# Tuning a helical minibinder against hemolysin XhlA

A lone phenylalanine stands out among the leucines, valines and glutamates of the largely helical site on hemolysin XhlA, a protein from Planctomycetota. The target sequence used here may represent just one domain.

Target: MRNCEGRILEELEGLIRQTSGVSEKVARLEEKVNHLEDLIAVFLRDHNDLVALKTRWHVVLGIAGFSGAAFTTLLAWYLRVHHG

Starting binder: SAEEIRREIEEVKRELAELEDEVEELERAIKELARVVAEAMKTGDEDVIELAIRLAESARKRLKNIEKALGEIEESIRKVADAAIELMEEESSS

Modelled complex:
Amino acid sequence: MRNCEGRILEELEGLIRQTSGVSEKVARLEEKVNHLEDLIAVFLRDHNDLVALKTRWHVVLGIAGFSGAAFTTLLAWYLRVHHG
Amino acid sequence: SAEEIRREIEEVKRELAELEDEVEELERAIKELARVVAEAMKTGDEDVIELAIRLAESARKRLKNIEKALGEIEESIRKVADAAIELMEEESSS
């Protein structure tokens, strides 16, 4: 082959190899982005579930505490009326 | 001709070098995203979680633009290769 044609083929081969290397790196970076997006999605789901459960648990505890305080107050009043 | 093919090769080289710079920028963006995701998971701070979401959206956009540019470079290489094959076939036929 002539030197000029050999150079063109060598440069083309080099570009193909370099482009394949870039394509592989882009695929690896895409996998990292996918993984991080999945972590965010899973964390948000678990975080929102925990916040929702925590809020519902605080409402339940608030209702129980209020009912307990109301019962204690009524009992104390009842005892006062009947014993004193 | 051979001169046109060489000019196209030089253009592809420039485009690929620019793309490699964009890939390095994306890699840095992904490292920052990973750091912010780790902090969000550690603290549960909603401001940090929101930042992680915004950084993930930005990284995805950069990746999409890089994938488009890579596809264009691959097509340019195919066109140059086809032109080179045609040139060689013309020179070998009488």

Every structure and binding effect described here was computed, and none was measured.

The binder, a 94-residue minibinder, began with two helices laid along the target. A script chose three binder swaps at a time, and each mutant was compared with the parent sequence, meaning the best design up to that point. Headings and swaps refer to binder positions, and target residues are labelled as such.

## 1. Positions 9, 37 and 53

With Ile9 to Val, Val37 to Gly and Ile53 to Leu present, the binder's predicted hold loosened sharply. No reliable binding arrangement emerged. In the parent, Ile9 had rested against target Ile8, Glu11 and Leu12, Val37 against target Ile40, and Ile53 against target Leu44. Trimming two of these greasy side chains may have left gaps.

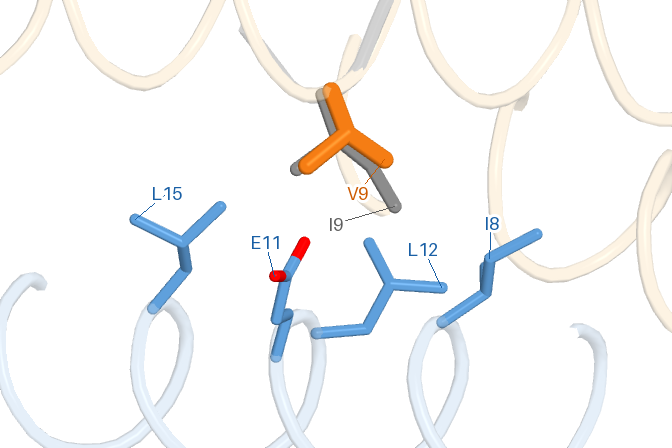
Ile9 to Val beside target Ile8, Glu11, Leu12 and Leu15, with the old side chain gray, the new one orange and target residues blue. Throughout, dashed lines are the polar contacts of just the one model drawn; the text goes by what most predictions agree on, which may be fewer bonds.

## 2. Positions 49, 60 and 63

Summed up briefly, Ile49 to Gln, Arg60 to Tyr and Leu63 to Arg were predicted to be far worse. The complex could not be modelled with confidence. Arg60 had formed salt bridges with target Glu30 and Glu37 and a hydrogen bond to target Asn34, and uncharged tyrosine cannot replace such bridges. Ile49 had leaned on target Phe43 and His47, and Leu63 on target Glu30.

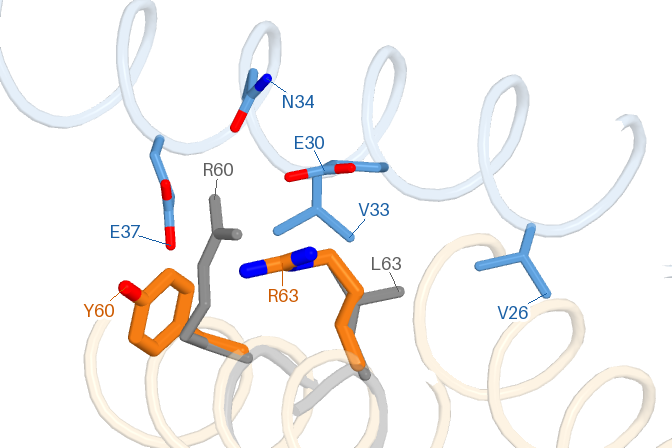
Arg60 to Tyr and Leu63 to Arg, overlaid on the parent's pose near target Glu30, Asn34 and Glu37.

## 3. Positions 12, 52 and 81

For Val12 to Ile, Ala52 to Lys and Ala81 to Met, the computed consequence was much weaker binding. The mutant's placement was uncertain. Val12 had sat against target Leu15, while the alanines had grazed target Ile40 and Leu12, respectively. All three replacements were larger, so crowding was a possible cause.

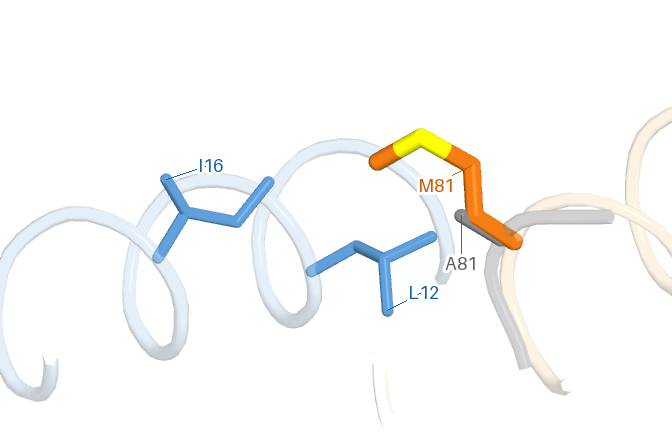
Ala81 to Met, overlaid on the parent's pose near target Leu12 and Ile16.

## 4. Positions 23, 30 and 46

The prediction for Val23 to Ala, Ile30 to Ser and Glu46 to Lys was a setback. Ile30 had nestled among target Leu29, Lys32 and Val33, whereas small, polar serine only brushed target Leu29 and Leu36, probably the main cost. Ala23 still reached target Lys25, and Lys46 gave up a faint contact with target His47. Elsewhere, binder Ile9 and Val80 lost their packing against target Leu12.

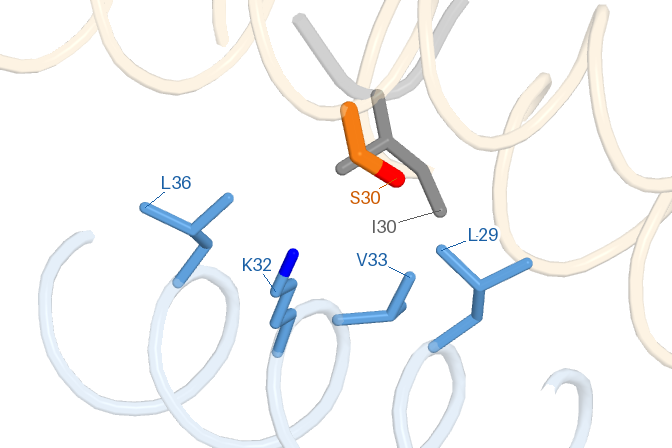
Ile30 to Ser among target Leu29, Lys32, Val33 and Leu36.

## 5. Positions 9, 52 and 91

In predicted binding, Ile9 to Leu, Ala52 to Ser and Glu91 to Met were a long step backward from the parent sequence. No trustworthy pose was found. The swaps reshaped the side chain against target Ile8, Glu11 and Leu12, added a hydroxyl near target Ile40 and removed a like charge near target Glu5. These modest changes did not explain so large a drop.

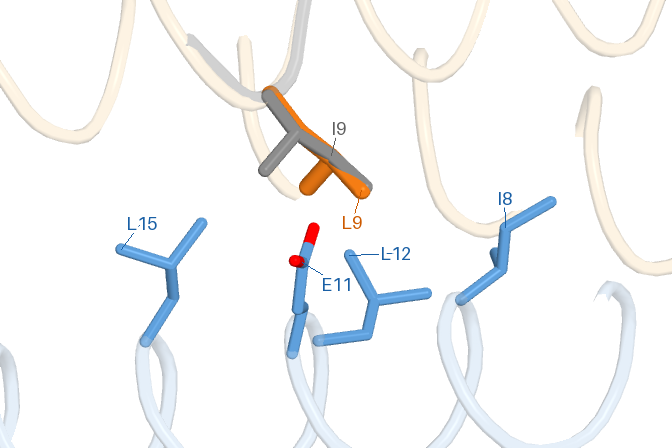
Ile9 to Leu, overlaid on the parent's pose near target Ile8, Glu11 and Leu12.

## 6. Positions 13, 46 and 77

Taken together, Lys13 to Gln, Glu46 to Lys and Ile77 to Val appeared to favor binding in the model. Gln13 gave up a salt bridge to target Glu11, and Lys46 found no lasting partner. Val77 kept target Leu15 but let go of target Ile16 and Thr19.

Those losses did not explain the gain, but a small resettling may have. Binder Leu16, Glu20 and Leu70 gained packing against target Val22, Gln18 and Val26, respectively, and binder Glu10 no longer lay close to the like charge of target Glu11. All three swaps were carried forward into the new parent sequence.

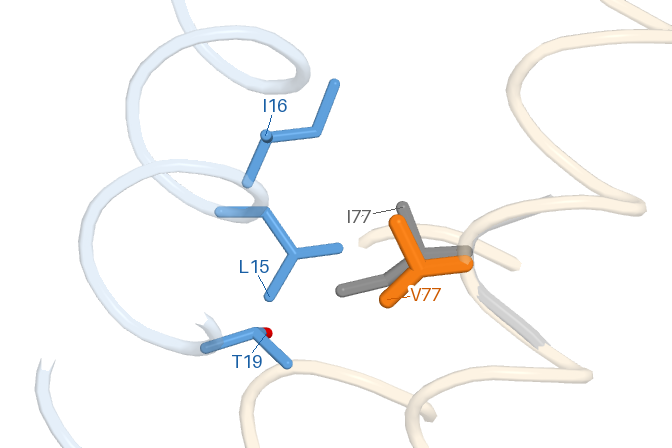
Ile77 to Val near target Leu15, Ile16 and Thr19, with the old binder overlaid on the new pose.

## 7. Positions 12, 40 and 59

Once Val12 to Phe, Ala40 to Trp and Ala59 to His were present, the modelled grip slackened greatly. The binder had no dependable placement. Val12 had met target Leu15, and the alanines had skimmed target Phe43 and Val33, respectively. Rigid rings may have been too bulky for these spaces.

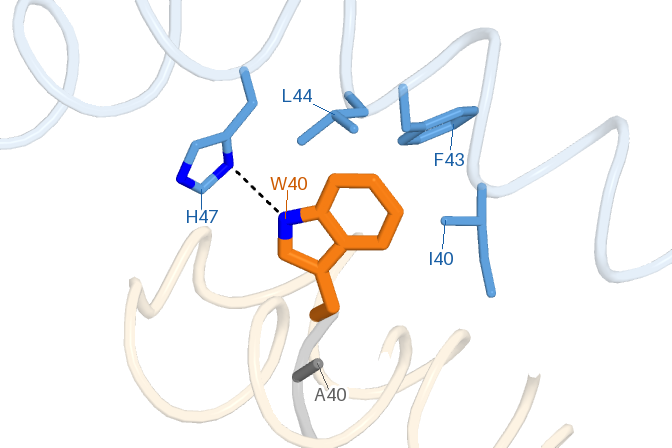
Ala40 to Trp near target Ile40, Phe43, Leu44 and His47.

## 8. Positions 27, 42 and 63

The short verdict on Glu27 to Arg, Lys42 to Tyr and Leu63 to Arg was much worse predicted binding. The pose was unresolved. Glu27 had formed a salt bridge with target Lys25, which arginine would be expected to repel. Leu63 had lain against target Glu30, while Lys42 had no regular contact to lose.

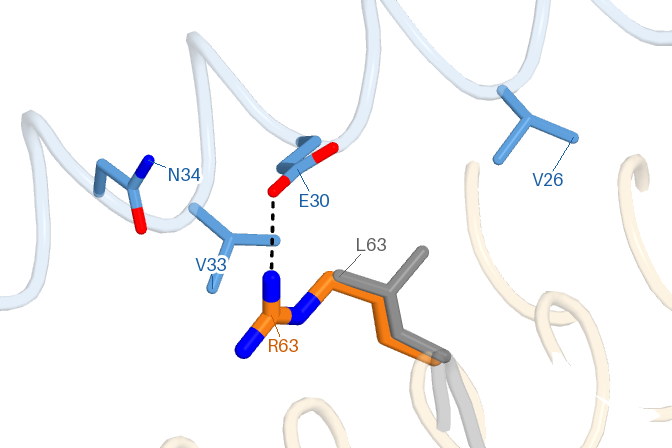
Leu63 to Arg near target Val26, Glu30, Val33 and Asn34.

## 9. Positions 9, 41 and 70

Under Ile9 to Val, Met41 to Gln and Leu70 to Trp, computed binding worsened greatly. No convincing complex formed. Ile9 touched the target only lightly in this parent, but Met41 had packed against target Phe43, and Leu70 against target Ser23 and Val26. A polar amide at the first of those contacts or a broad ring at the second could have spoiled the fit.

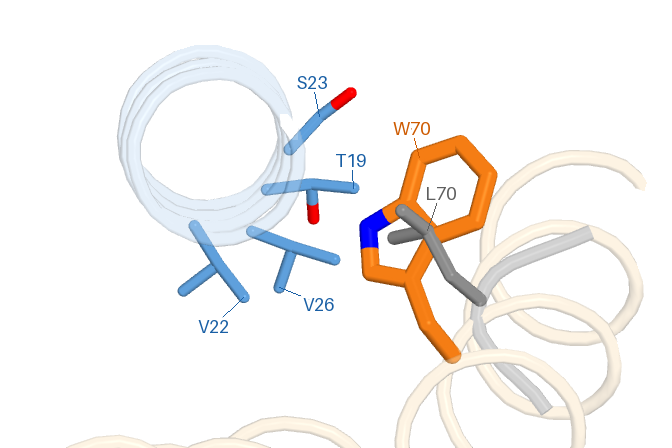
Leu70 to Trp near target Thr19, Val22, Ser23 and Val26.

## 10. Positions 34, 37 and 38

Ala34 to Phe, Val37 to Gln and Ala38 to Ile amounted to a neutral change in the prediction. Phe34 kept target Leu36 and added target Lys32. Gln37 covered target Leu36, Leu39 and Ile40 as valine had, presumably with its methylene groups, and position 38 stayed out of contact. Target Lys25 traded its salt bridge with binder Glu27 for bridges with binder Glu20 and Glu24. The parent sequence was retained.

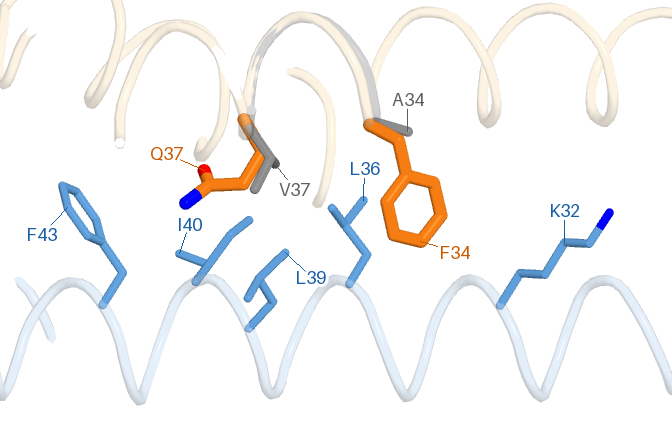
Val37 to Gln and Ala34 to Phe near target Lys32, Leu36, Leu39 and Ile40, with the old binder overlaid on the new pose.

## 11. Positions 26, 37 and 88

Relative to the parent sequence, Leu26 to Trp, Val37 to Tyr and Met88 to Asn were a large predicted step backward. The model settled on no clear arrangement. Leu26 had met target Leu29, and Met88 target Glu5 and Leu9, a nonpolar reach that asparagine lacks. Position 37 had accepted flexible glutamine against target Leu36, Leu39 and Ile40, but tyrosine may have been too stiff and wide.

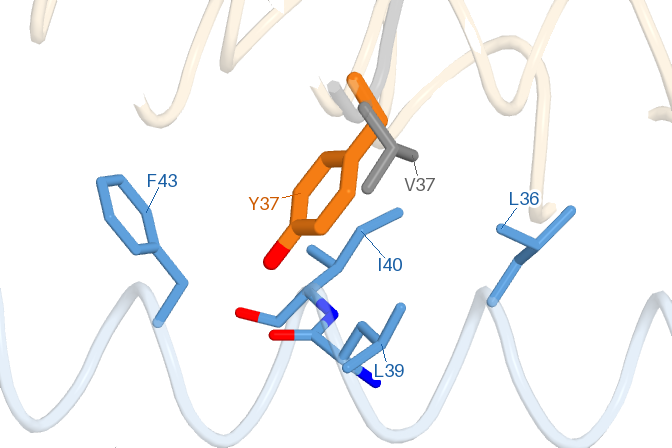
Val37 to Tyr, overlaid on the parent's pose near target Leu36, Leu39, Ile40 and Phe43.

## 12. Positions 20, 52 and 60

As a set, Glu20 to His, Ala52 to Tyr and Arg60 to Asn appeared to strongly disfavor modelled binding. The placement was again unreliable. Glu20 had hydrogen-bonded to target Gln18, and Ala52 now sat against target Ile40, perhaps leaving no room for a ring. Short, neutral asparagine could not supply the bridges from Arg60 to target Glu30 and Glu37.

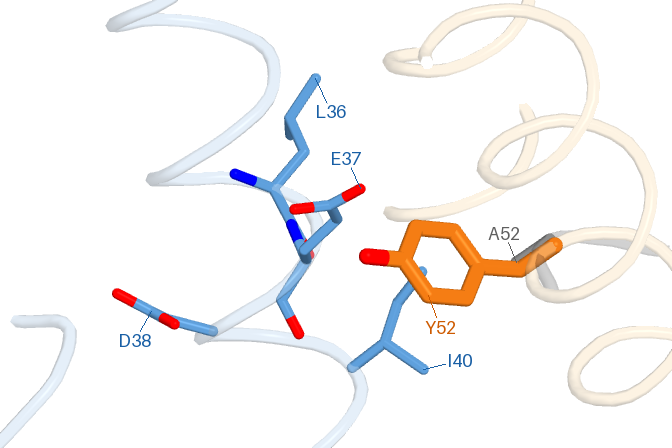
Ala52 to Tyr, overlaid on the parent's pose near target Leu36, Glu37 and Ile40.

## 13. Positions 63, 73 and 74

With Leu63 to Asn, Ile73 to Ser and Glu74 to Leu in place, the binder's computed hold weakened drastically. No credible pose remained. Leu63 had pressed against target Glu30, while Ile73 and Glu74 had only grazed the area around target Thr19. Replacing two hydrophobic residues with small polar ones may also have undermined the binder's own helical packing.

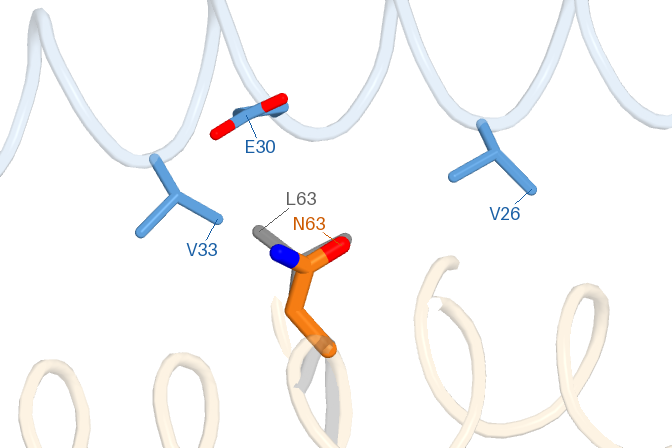
Leu63 to Asn, overlaid on the parent's pose near target Val26, Glu30 and Val33.

## 14. Positions 20, 78 and 91

In a word, the forecast for Glu20 to Leu, Arg78 to Glu and Glu91 to Asn was worse. Leu20 lost the hydrogen bond and packing with target Gln18 and scarcely reached target Val22. Asn91 replaced a like-charge pairing with a hydrogen bond to target Glu5, and position 78 had no stable contact either way. The loss at position 20 plausibly outweighed the gain at 91.

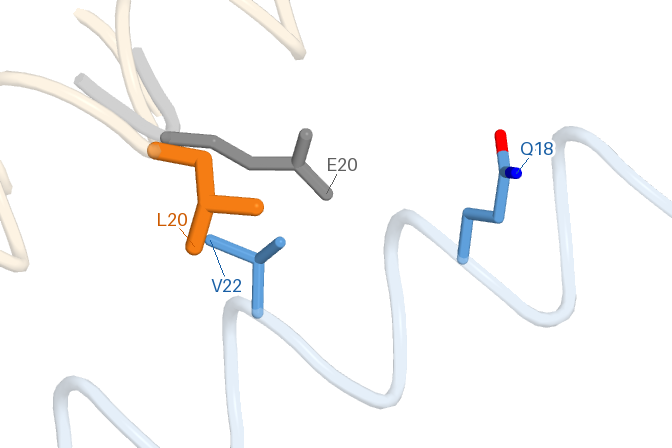
Glu20 to Leu beside target Gln18 and Val22.

## 15. Positions 12, 27 and 63

For Val12 to Trp, Glu27 to Tyr and Leu63 to Arg, the modelled result was a steep decline in binding. The pose could not be trusted. Tryptophan may have crowded target Leu15, and tyrosine lacked the charge to pair with target Lys25. Arginine at position 63 might seem suited to target Glu30, yet every mutant carrying it fared far worse, although always alongside other swaps.

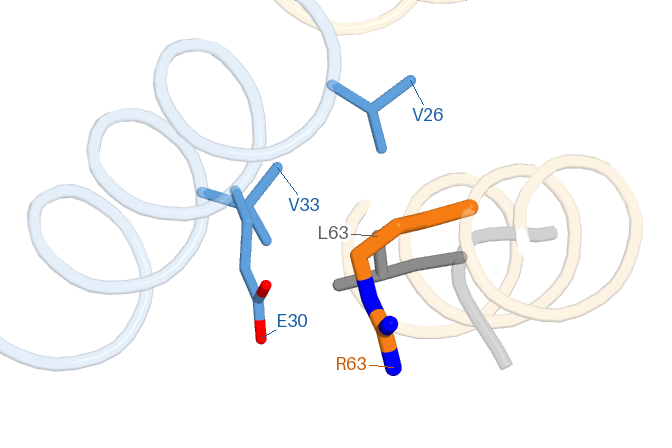
Leu63 to Arg near target Val26, Glu30 and Val33.

## 16. Positions 9, 27 and 81

Ile9 to Glu, Glu27 to Tyr and Ala81 to Val added up to a major predicted setback. Glu9 put a negative charge beside target Glu11. Tyr27 kept its contact with target Leu29 but lost the salt bridge to target Lys25, and Val81 packed against target Ile16 instead of Leu12. Adding a repulsion while removing an attraction probably contributed.

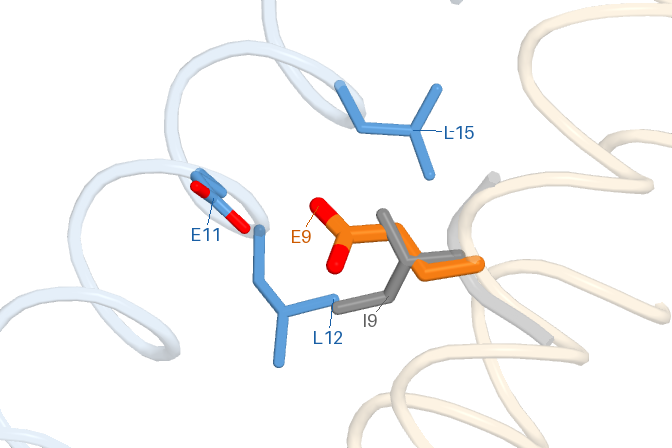
Ile9 to Glu near target Glu11, Leu12 and Leu15, with the old binder overlaid on the new pose.

## 17. Positions 41, 67 and 74

In predicted binding, Met41 to Leu, Glu67 to Lys and Glu74 to Lys were an improvement over the parent sequence. Glu67 had faced the like charge of target Glu30, whereas Lys67 packed against it and formed a salt bridge. Lys74 turned a glancing contact into a hydrogen bond with target Ser23. Branched, nonpolar Leu41 kept target Phe43 and added target Leu39. Each change made chemical sense, though none was tested alone, and all three entered the parent sequence.

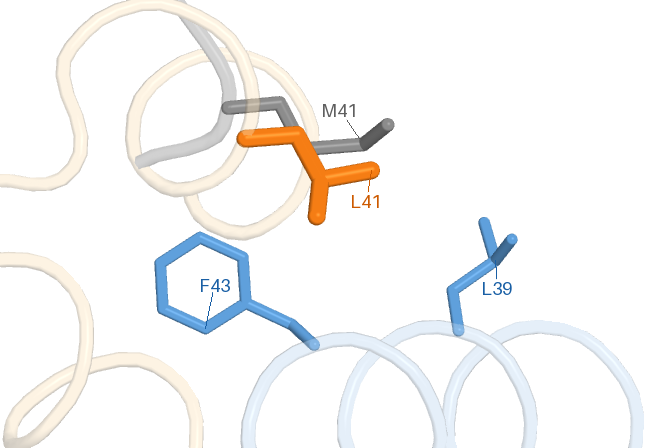
Met41 to Leu against target Leu39 and Phe43, with the old binder overlaid on the new pose.

## 18. Positions 6, 20 and 60

Taken together, Arg6 to Gln, Glu20 to Leu and Arg60 to Lys appeared to disfavor binding in the computation. Gln6 exchanged packing against target Ile8 for a hydrogen bond to target Glu11, and Leu20 again lost the bond to target Gln18. Lys60 bridged to target Glu37 but not Glu30, and lost the bond to target Asn34. A single amino group probably could not span the partners that arginine's broad tip had reached.

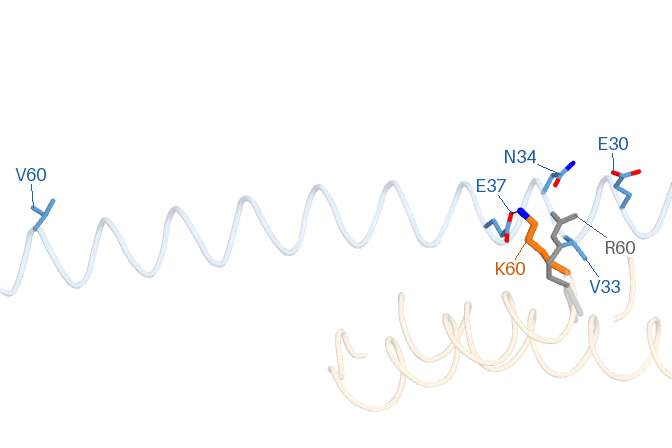
Arg60 to Lys near target Glu30, Val33, Asn34 and Glu37.

## The final design and what the target wants

Mutant 17 was the best overall, with a confidently modelled interface and far better predicted binding than the start. It carried Lys13 to Gln, Met41 to Leu, Glu46 to Lys, Glu67 to Lys, Glu74 to Lys and Ile77 to Val.

Final binder: SAEEIRREIEEVQRELAELEDEVEELERAIKELARVVAEALKTGDKDVIELAIRLAESARKRLKNIKKALGEIKESVRKVADAAIELMEEESSS

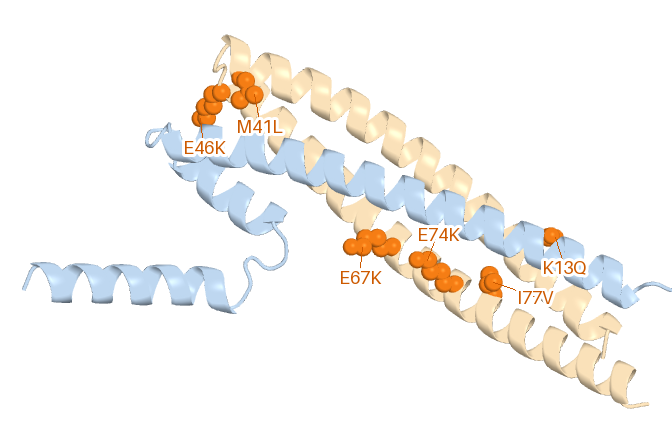
The whole final complex, with the target pale blue, the binder pale orange and side chains that differ from the start as orange spheres.

The predictions favored medium-sized nonpolar side chains along the target's hydrophobic stripe, from Leu15 to Phe43. Binder Val12, Leu26, Ile30, Val37, Leu41, Leu63, Leu70 and Val77 lined this stretch, while binder Ile49 and Ile53 reached target Leu53, with the latter also meeting target Trp57.

They also favored matched polar partners: binder Arg60 for target Glu30, Asn34 and Glu37, binder Lys67 for target Glu30, and binder Lys74 for target Ser23. Binder glutamates at 20 and 27 suited target Gln18 and Lys25, respectively.

Because swaps came in threes, the cautions apply to patterns more than to single residues. The predictions argued against replacing binder Ile9, Glu20, Arg60 or Leu63, shrinking binder Ile30, or placing like charges face to face. They also disfavored aromatic rings at close-packed binder positions such as 12, 26, 37, 52 and 70, although the mutant with a ring at 34 held level.